Client: A lysine on one of the target's strands stands out, with two acidic binder side chains paired to it. The target is a DUF4867 domain-containing protein: MDTIDKFRQINPNYKIYDIHDSSFSDYGVVYPFDNVSEIDDVISQYAKPKDGMKYVSPIKELESKHLINKIKYDIFGDMPIDVGLTFGHSEEFTAFEYHQCSEVNIMLDDVIMVLGKRQTLETYGTIDPNREAKMFYVPKGSVIELYNDTLHYAPLQVTSEGYKVVVIVISGTNTSLSENVVTANPRLVKKGKFQVVHACRKDKLAQGYKLAVVGDVIKTNSLKM

The starting minibinder is: MDLFEKTYLKKLEAVAGNPAAQKKILKEYKERTQFDSLSSTSSDELKQAQADALLAAVRARQQ

Here is the predicted structure of the unmutated complex.
């Protein structure tokens, strides 16, 4: 039984799309890169936190890898890029973000990506991921682009061992805003990063994050081992 | 300690005895590291705690 089918069996209340389903073309692109193992020696030096997730960027040791240079040229058109890593454990989906440019992900573990469209926020002011987003199973070794208008957040783990995902963005994305920024967009939280959160995120609401994720929190069960 | 933290430990050791330079390096570390947890502890609190731990490790290695 395929891993996606095992995951579906323990999460029968959610529709889980294969990343190769045609509906993914609304959110991004799957790329056929074939040397993803090249980065394993660097990535193996990052231990997953037991709880929650950690994100670090940039990871200088990744910048010289052939896979990373090919992504820089073929997808980012030789723009300066920051190559980072999101890693840890997550079974609850509580926020959405979008960027000014596409993001590229390299999956070092199987993950679930919960993906929405920015148009939902622009039209309705809120998004309920249970009704207005899709959950995609993205297997280890996949290289995907998420379009700039694709709402996303941290992956959900497939197994209890958590996840590691390389995250590639235009340089400067997700860094501190300049002093004295004035904006009419209450979703702006970092350079090039816009985020909305669920009411359950009391920590983020206290920091001034915009509440716009509504409905029941998506909560998944992980495969053991 | 992951590779990112090991890199910053080495940077902090290279400027041991210069608190202003260490403060600048720690500010960079906190800019480049984020945590997300469902607990009430914020990312800012967690990354400050880790920055303090890195500086303590430098001081212990200077003994």
């Amino acid at each position: 039984m395929d891993t996606i089918d095992k995951f579906r069996q323990i999460n029968p209340n959610y529709k889980i799309y294969d990343i190769h389903d045609s509906s993914f073309s609304d959110y991004g692109v799957v790329y056929p890169f074939d040397n993803v193992s090249e980065i394993d020696d660097v990535i193996s030096q990052y231990a997953k936190p037991k709880d929650g997730m950690k994100y670090v960027s940039p990871i200088k040791e990744l910048e010289s890898k052939h896979l990373i240079n090919k992504i820089k040229y073929d997808i980012f058109g030789d723009m300066p890029i920051d190559v980072g890593l999101t890693f840890g454990h997550s079974e609850e989906f509580t926020a959405f973000e979008y960027h000014q440019c596409s993001e590229v992900n390299i999956m070092l573990d199987d993950v679930i990506m919960v993906l929405g469209k920015r148009q939902t926020l622009e039209t309705y002011g809120t998004i309920d991921p249970n009704r207005e987003a899709k959950m995609f199973y993205v297997p280890k070794g996949s290289v995907i682009e998420l379009y700039n208008d694709t709402l996303h957040y941290a992956p959900l783990q497939v197994t209890s061992e958590g996840y590691k995902v390389v995250v590639i963005v235009i340089s400067g994305t997700n860094t501190s805003l300049s002093e004295n920024v004035v904006t009419a967009n209450p979703r702006l939280v970092k350079k090039g990063k816009f985020q909305v959160v669920h009411a359950c995120r009391k920590d983020k609401l206290a920091q001034g994050y915009k509440l716009a994720v509504v409905g029941d929190v998506i909560k998944t069960n992980s495969l053991k081992m | 300690m992951d590779l990112f933290e090991k890199t910053y430990l080495k940077k902090l050791e290279a400027v041991a005895g210069n608190p202003a330079a260490q403060k600048k390096i720690l500010k960079e570390y906190k800019e480049r590291t984020q945590f997300d947890s469902l607990s009430s502890t914020s990312s800012d609190e967690l990354k400050q705690a880790q920055a303090d731990a890195l500086l303590a490790a430098v001081r212990a290695r200077q003994q």

How do they fit together?

Consultant: That lysine is the target's Lys54, met by the binder's Asp2 and Glu5. The binder's first helix lies against target Gln45 and Tyr46, and its short strand pairs with the target strand carrying Lys54. All structures and outcomes here are computed, and none is an experimental measurement.

Client: Rate serine 39 to glycine as a modification to the binder.

Consultant: Beneficial, by prediction. This loop serine only grazes the target's Asp203, and glycine grazes both Asp203 and Arg201. Next door, binder Leu38 trades target Glu92 for Met53. Glycine may let the loop bend more comfortably. The change is carried forward.

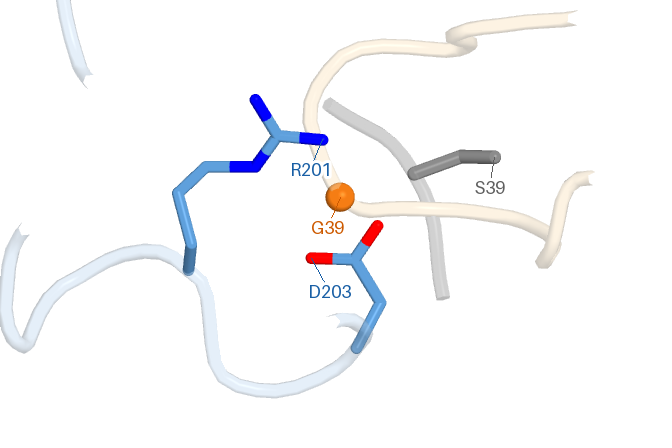
Serine 39 to glycine near target Arg201 and Asp203, with the old side chain gray, the new residue orange and target residues blue. Throughout, dashed lines are the polar contacts of just the one model drawn; some don't hold up in repeat predictions, and the text doesn't count them.

Client: What are threonine 33 to tyrosine and glycine 39 to leucine together likely to do to binding?

Consultant: Likely diminish it greatly. On the binder's strand, tyrosine rests against target Lys54 as threonine does, while leucine reaches target Asp51. The first helix loses contacts with target Glu61 and Ser57. The added bulk may shift the binder, though neither change can be blamed alone.

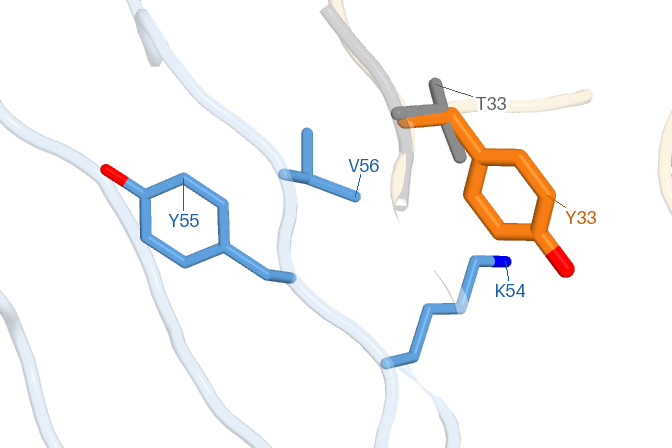
Threonine 33 to tyrosine, with target Lys54, Tyr55 and Val56.

Client: How would you characterise the impact of glutamine 34 to methionine on the bound state?

Consultant: The modelled bound state is essentially unaltered. Both residues lie against target Tyr55 and hydrogen-bond to it backbone to backbone, which suggests the glutamine's amide is dispensable. Glutamine stays.

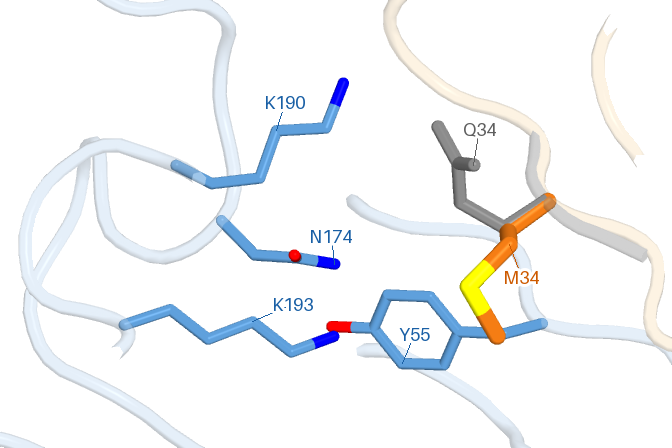
Glutamine 34 to methionine, with target Tyr55, Asn174, Lys190 and Lys193.

Client: Assess whether leucine 38 to glycine, with glycine 39 to isoleucine, gains or loses affinity.

Consultant: It is expected to lose a great deal. Leu38's nonpolar contact with target Met53 disappears, and isoleucine merely brushes target Cys200. The pair removes a useful-looking side chain and probably stiffens the neighbouring position, and either could matter.

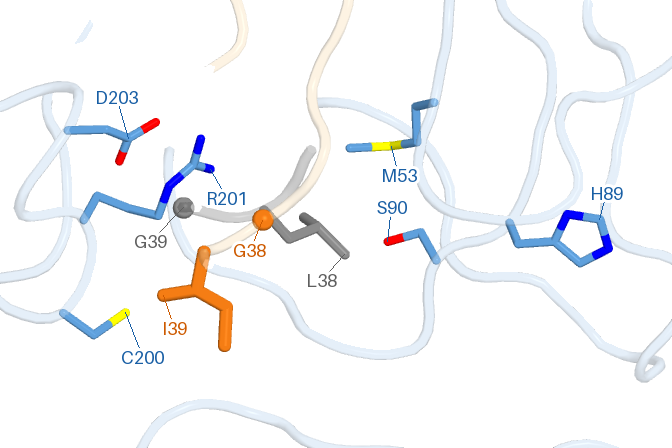
Leucine 38 to glycine and glycine 39 to isoleucine, with target Met53, Cys200, Arg201 and Asp203.

Client: True or false: the glutamate 5 to aspartate candidate binds less tightly than the best design so far.

Consultant: False; it is predicted to bind more tightly. Either acid forms a salt bridge from the first helix to target Lys54. The shorter one may give up less freedom in doing so, but no new contact explains the gain. Asp5 joins Gly39 in the best design so far.

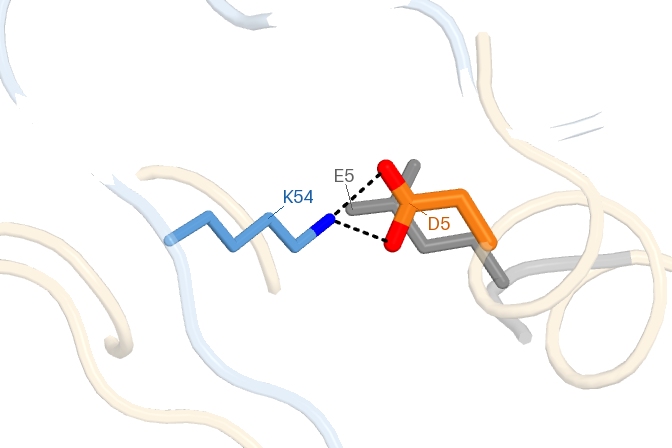
Glutamate 5 to aspartate, with target Lys54.

Client: Predict the outcome of leucine 3 to valine on complex formation.

Consultant: Complex formation is predicted to be disfavoured. In the first helix, leucine touches target Gln45, Tyr46 and Glu61. Valine keeps the backbone hydrogen bond to Gln45 and the nearer contacts, but seems too short to reach Glu61.

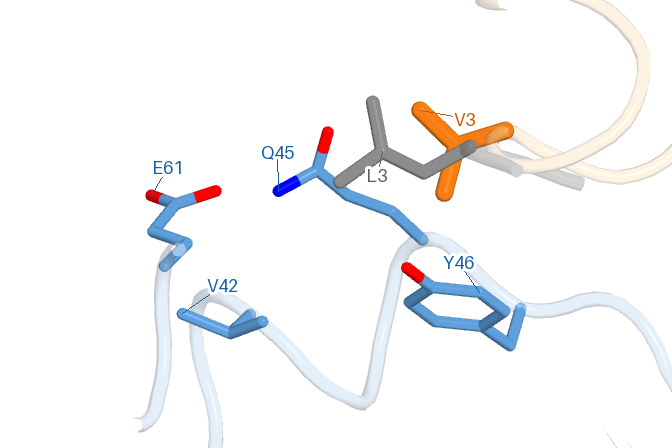
Leucine 3 to valine, with target Val42, Gln45, Tyr46 and Glu61.

Client: Rate aspartate 5 to tryptophan combined with aspartate 36 to tryptophan.

Consultant: Very harmful, most likely. Binder position 5 loses its salt bridge to target Lys54 and finds no lasting replacement. On the strand, Trp36 keeps the backbone pairing with target Met53 and adds contacts with Tyr55 and Ala154, but forfeits the Arg201 salt bridge and Tyr153 hydrogen bond. Extra surface apparently cannot repay these combined polar losses.

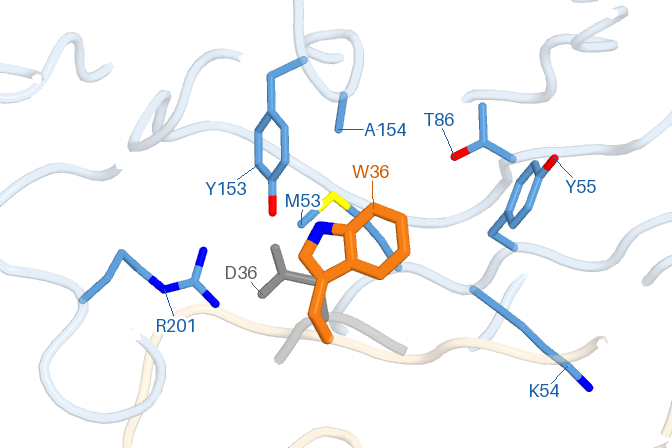
Aspartate 36 to tryptophan, with target Met53, Tyr55, Tyr153, Ala154 and Arg201.

Client: What is leucine 3 to methionine, plus serine 42 to glutamate, likely to do?

Consultant: Likely weaken binding sharply. Methionine holds target Gln45 and Tyr46 but misses Glu61 despite its length. The loop glutamate hardly engages the target and sits near its Asp203, where repulsion is possible. The two effects cannot be separated.

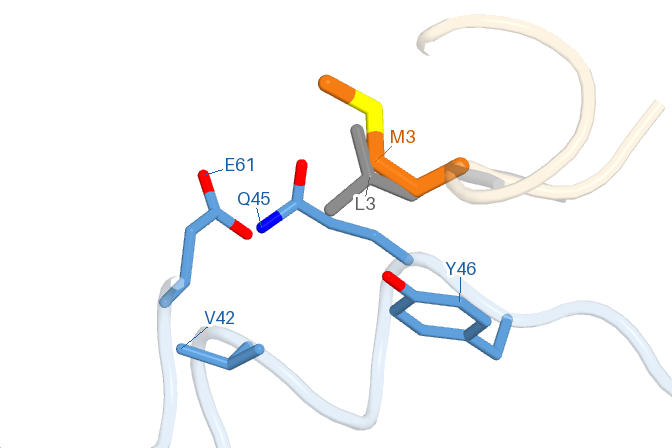
Leucine 3 to methionine, with target Val42, Gln45, Tyr46 and Glu61.

Client: How does phenylalanine 4 to leucine affect the bound state?

Consultant: The computed bound state is strongly destabilised. From the first helix, the ring spans target Tyr46, Val56 and Ser57, whereas leucine reaches only Val56. New hydrogen bonds appear around the binder's strand without making up the loss, so this patch seems to need a broad aromatic face.

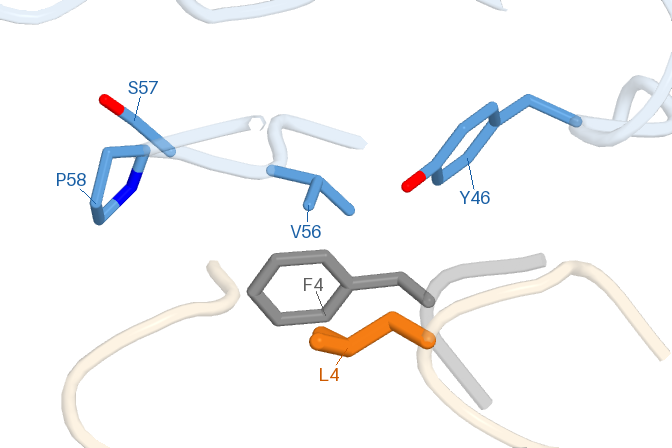
Phenylalanine 4 to leucine, with target Tyr46, Val56, Ser57 and Pro58.

Client: Assess the affinity of a candidate with leucine 3 to asparagine and glutamate 31 to arginine.

Consultant: It is likely to fall steeply. Asparagine adds a hydrogen bond to target Gln45 but loses Glu61. In the second helix, Glu31 hydrogen-bonds to the backbone and side chain of target Ser176, while arginine, a poor substitute for an acceptor, makes no stable contact. Both changes may contribute.

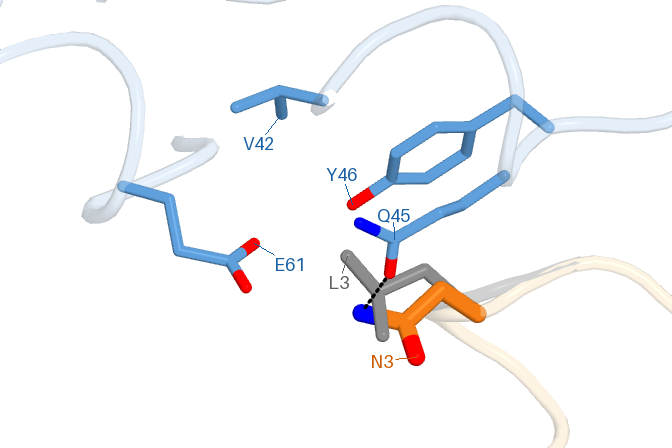
Leucine 3 to asparagine, with target Val42, Gln45, Tyr46 and Glu61.

Client: True or false: arginine 32 to glutamate, with phenylalanine 35 to tryptophan, loosens binding.

Consultant: True, and by a wide predicted margin. At the end of the second helix, glutamate preserves the backbone bond to target Ser57 and the contact with Pro58. On the strand, tryptophan keeps target Lys54 and adds Pro49. These contacts do not explain the drop, though the charge reversal could play a part.

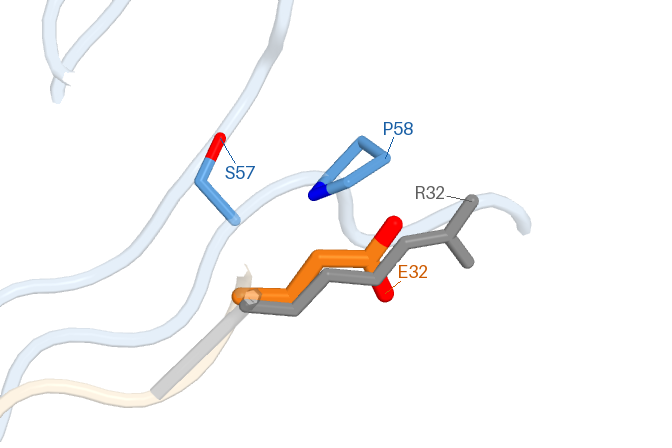
Arginine 32 to glutamate, with target Ser57 and Pro58.

Client: Predict how aspartate 2 to asparagine affects complex formation.

Consultant: It is predicted to be heavily disfavoured. Just ahead of the first helix, asparagine still leans on target Tyr46, but the salt bridge to Lys54 is gone. Since the two side chains are nearly the same shape, the charge is probably what counts.

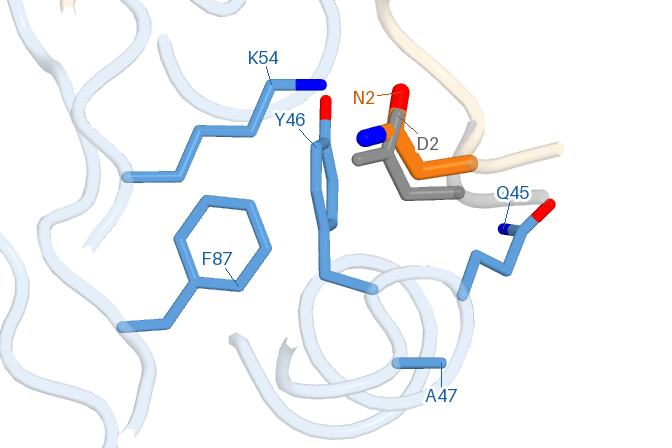
Aspartate 2 to asparagine, with target Tyr46, Lys54 and Phe87.

Client: Rate lysine 6 to arginine together with serine 43 to asparagine.

Consultant: Beneficial, most likely. Lys6 in the first helix has no steady partner, whereas arginine hydrogen-bonds to target Gln45. In the third helix, neither serine nor asparagine holds the target, but neighbouring Asp44 gains a hydrogen bond to target Gln207. Either change could be responsible, and both are carried forward.

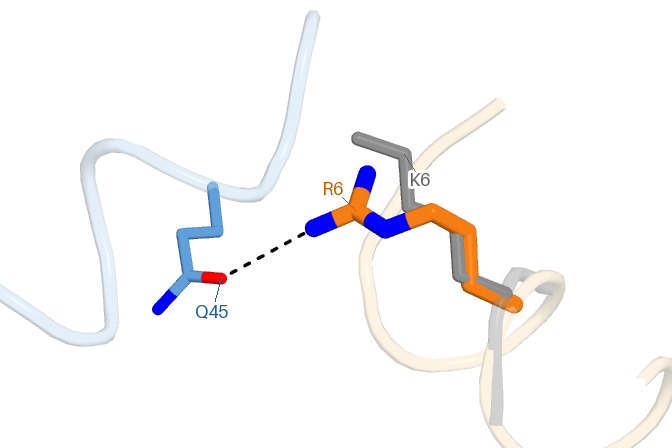
Lysine 6 to arginine, with target Gln45.

Client: What is aspartate 2 to proline likely to do to binding?

Consultant: Likely diminish it severely. Asp2 now touches target Tyr46 and Phe87 besides pairing with Lys54, and proline cannot supply that charge. This candidate's placement on the target is too uncertain to say which contacts survive.

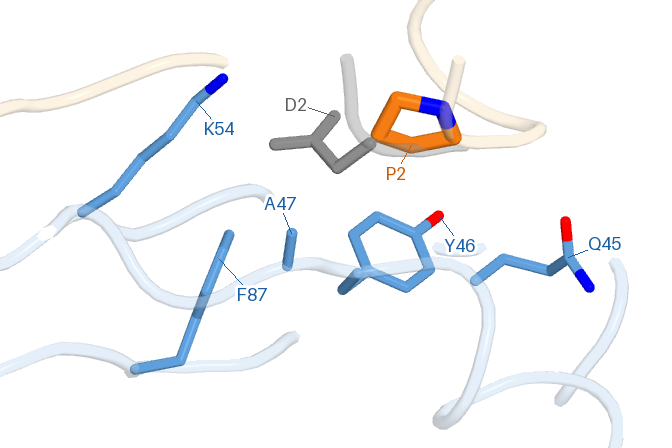
Aspartate 2 to proline, with target Tyr46, Lys54 and Phe87.

Client: How would you characterise the bound state after arginine 32 to glutamine?

Consultant: Greatly destabilised, in the prediction. Glutamine retains the backbone bond to target Ser57 and the contacts with Ser57 and Pro58, so nothing local explains it. Farther off, binder Leu38 moves from target Met53 and Ser90 to Glu92 and Arg201. Both replacements for Arg32 remove a positive charge, which may matter at longer range.

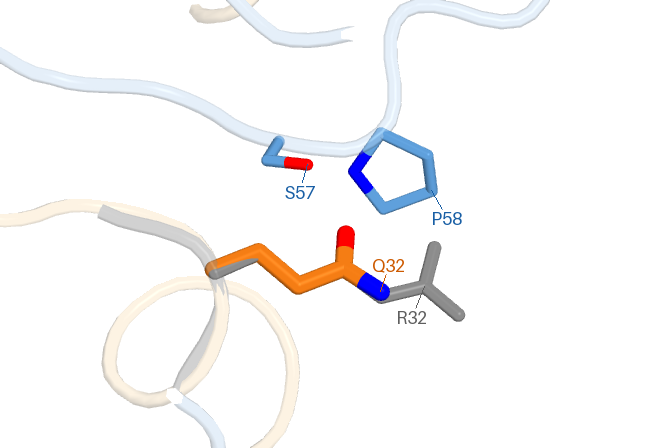
Arginine 32 to glutamine, with target Ser57 and Pro58.

Client: Assess whether leucine 3 to glycine, with lysine 47 to tyrosine, gains or loses affinity.

Consultant: It is likely to lose affinity. Glycine keeps only the backbone bond to target Gln45, giving up leucine's contacts with Gln45, Tyr46 and Glu61. In the third helix, tyrosine removes a like charge near target Lys190 but finds no partner. Any relief there seems insufficient, though neither change appears alone.

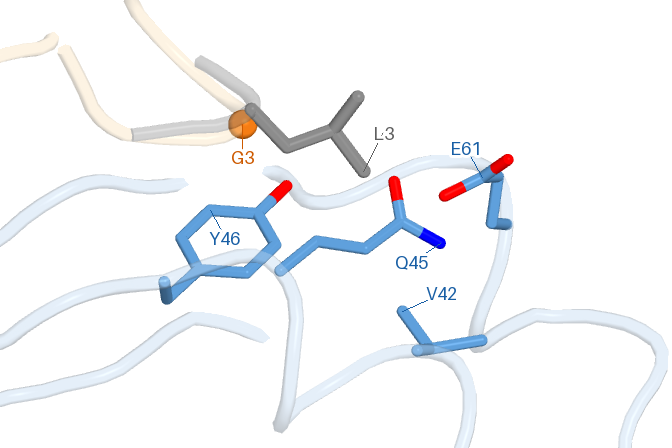
Leucine 3 to glycine, with target Val42, Gln45, Tyr46 and Glu61.

Client: True or false: glycine 39 to glutamate binds less tightly than the best design so far.

Consultant: True, as modelled. Glycine skims target Asp203, while glutamate settles on nothing. Binder Leu38 leaves target Met53 and Ser90, and binder Asp44 loses Gln207. Serine also fares worse than glycine, and leucine and isoleucine appear only in poorer pairs, so this loop may prefer having no side chain here.

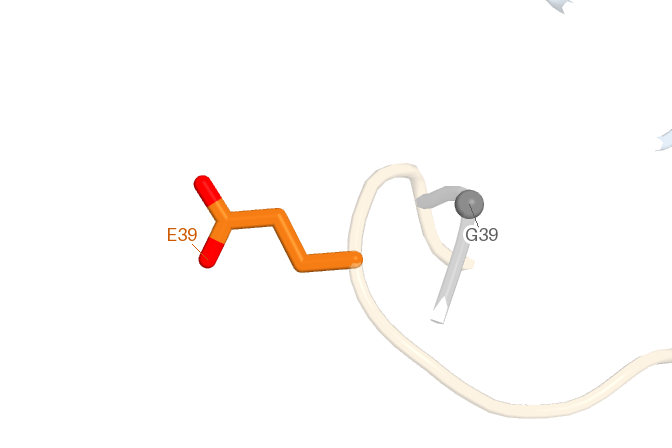
Glycine 39 to glutamate, with the old binder laid onto the new pose and no target residue close enough to draw.

Client: Which design comes out best overall?

Consultant: The one combining serine 39 to glycine, glutamate 5 to aspartate, lysine 6 to arginine and serine 43 to asparagine. It is predicted to bind far better than the start, with a confidently modelled interface: MDLFDRTYLKKLEAVAGNPAAQKKILKEYKERTQFDSLGSTSNDELKQAQADALLAAVRARQQ

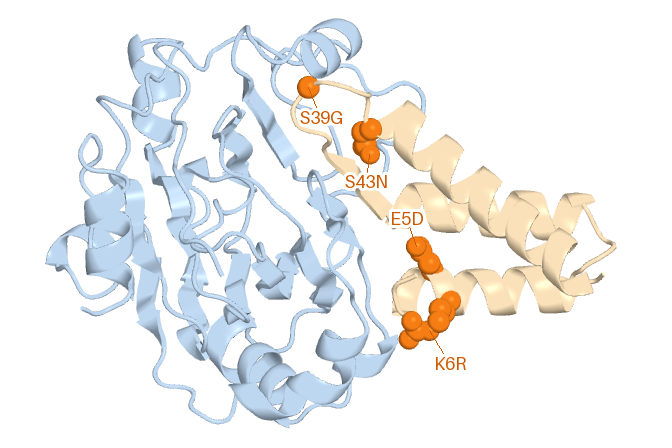
The whole final complex, with the target pale blue, the binder pale orange and side chains that differ from the start as orange spheres.

Client: So what does this target want from a binder?

Consultant: The predictions favour acids at binder positions 2 and 5 facing target Lys54, with aspartate at both. They favour Leu3 reaching across target Gln45, Tyr46 and Glu61, and aromatic Phe4 covering Tyr46 and Val56.

Along the strand, they favour keeping the backbone pairing with target Met53 and Tyr55, where position 34 accepts glutamine or methionine. Arg32 just before it is preferred for unclear reasons, as is a flexible Gly39 in the loop beyond.

With evidence only from paired changes, they also support Glu31 for target Ser176, Asp36 for Arg201 and Tyr153, Leu38 against Met53, and Arg6 towards Gln45 alongside Asn43. They argue against neutralising positions 2 or 32, shrinking positions 3 or 4, crowding position 39, or trading salt bridges for bulk.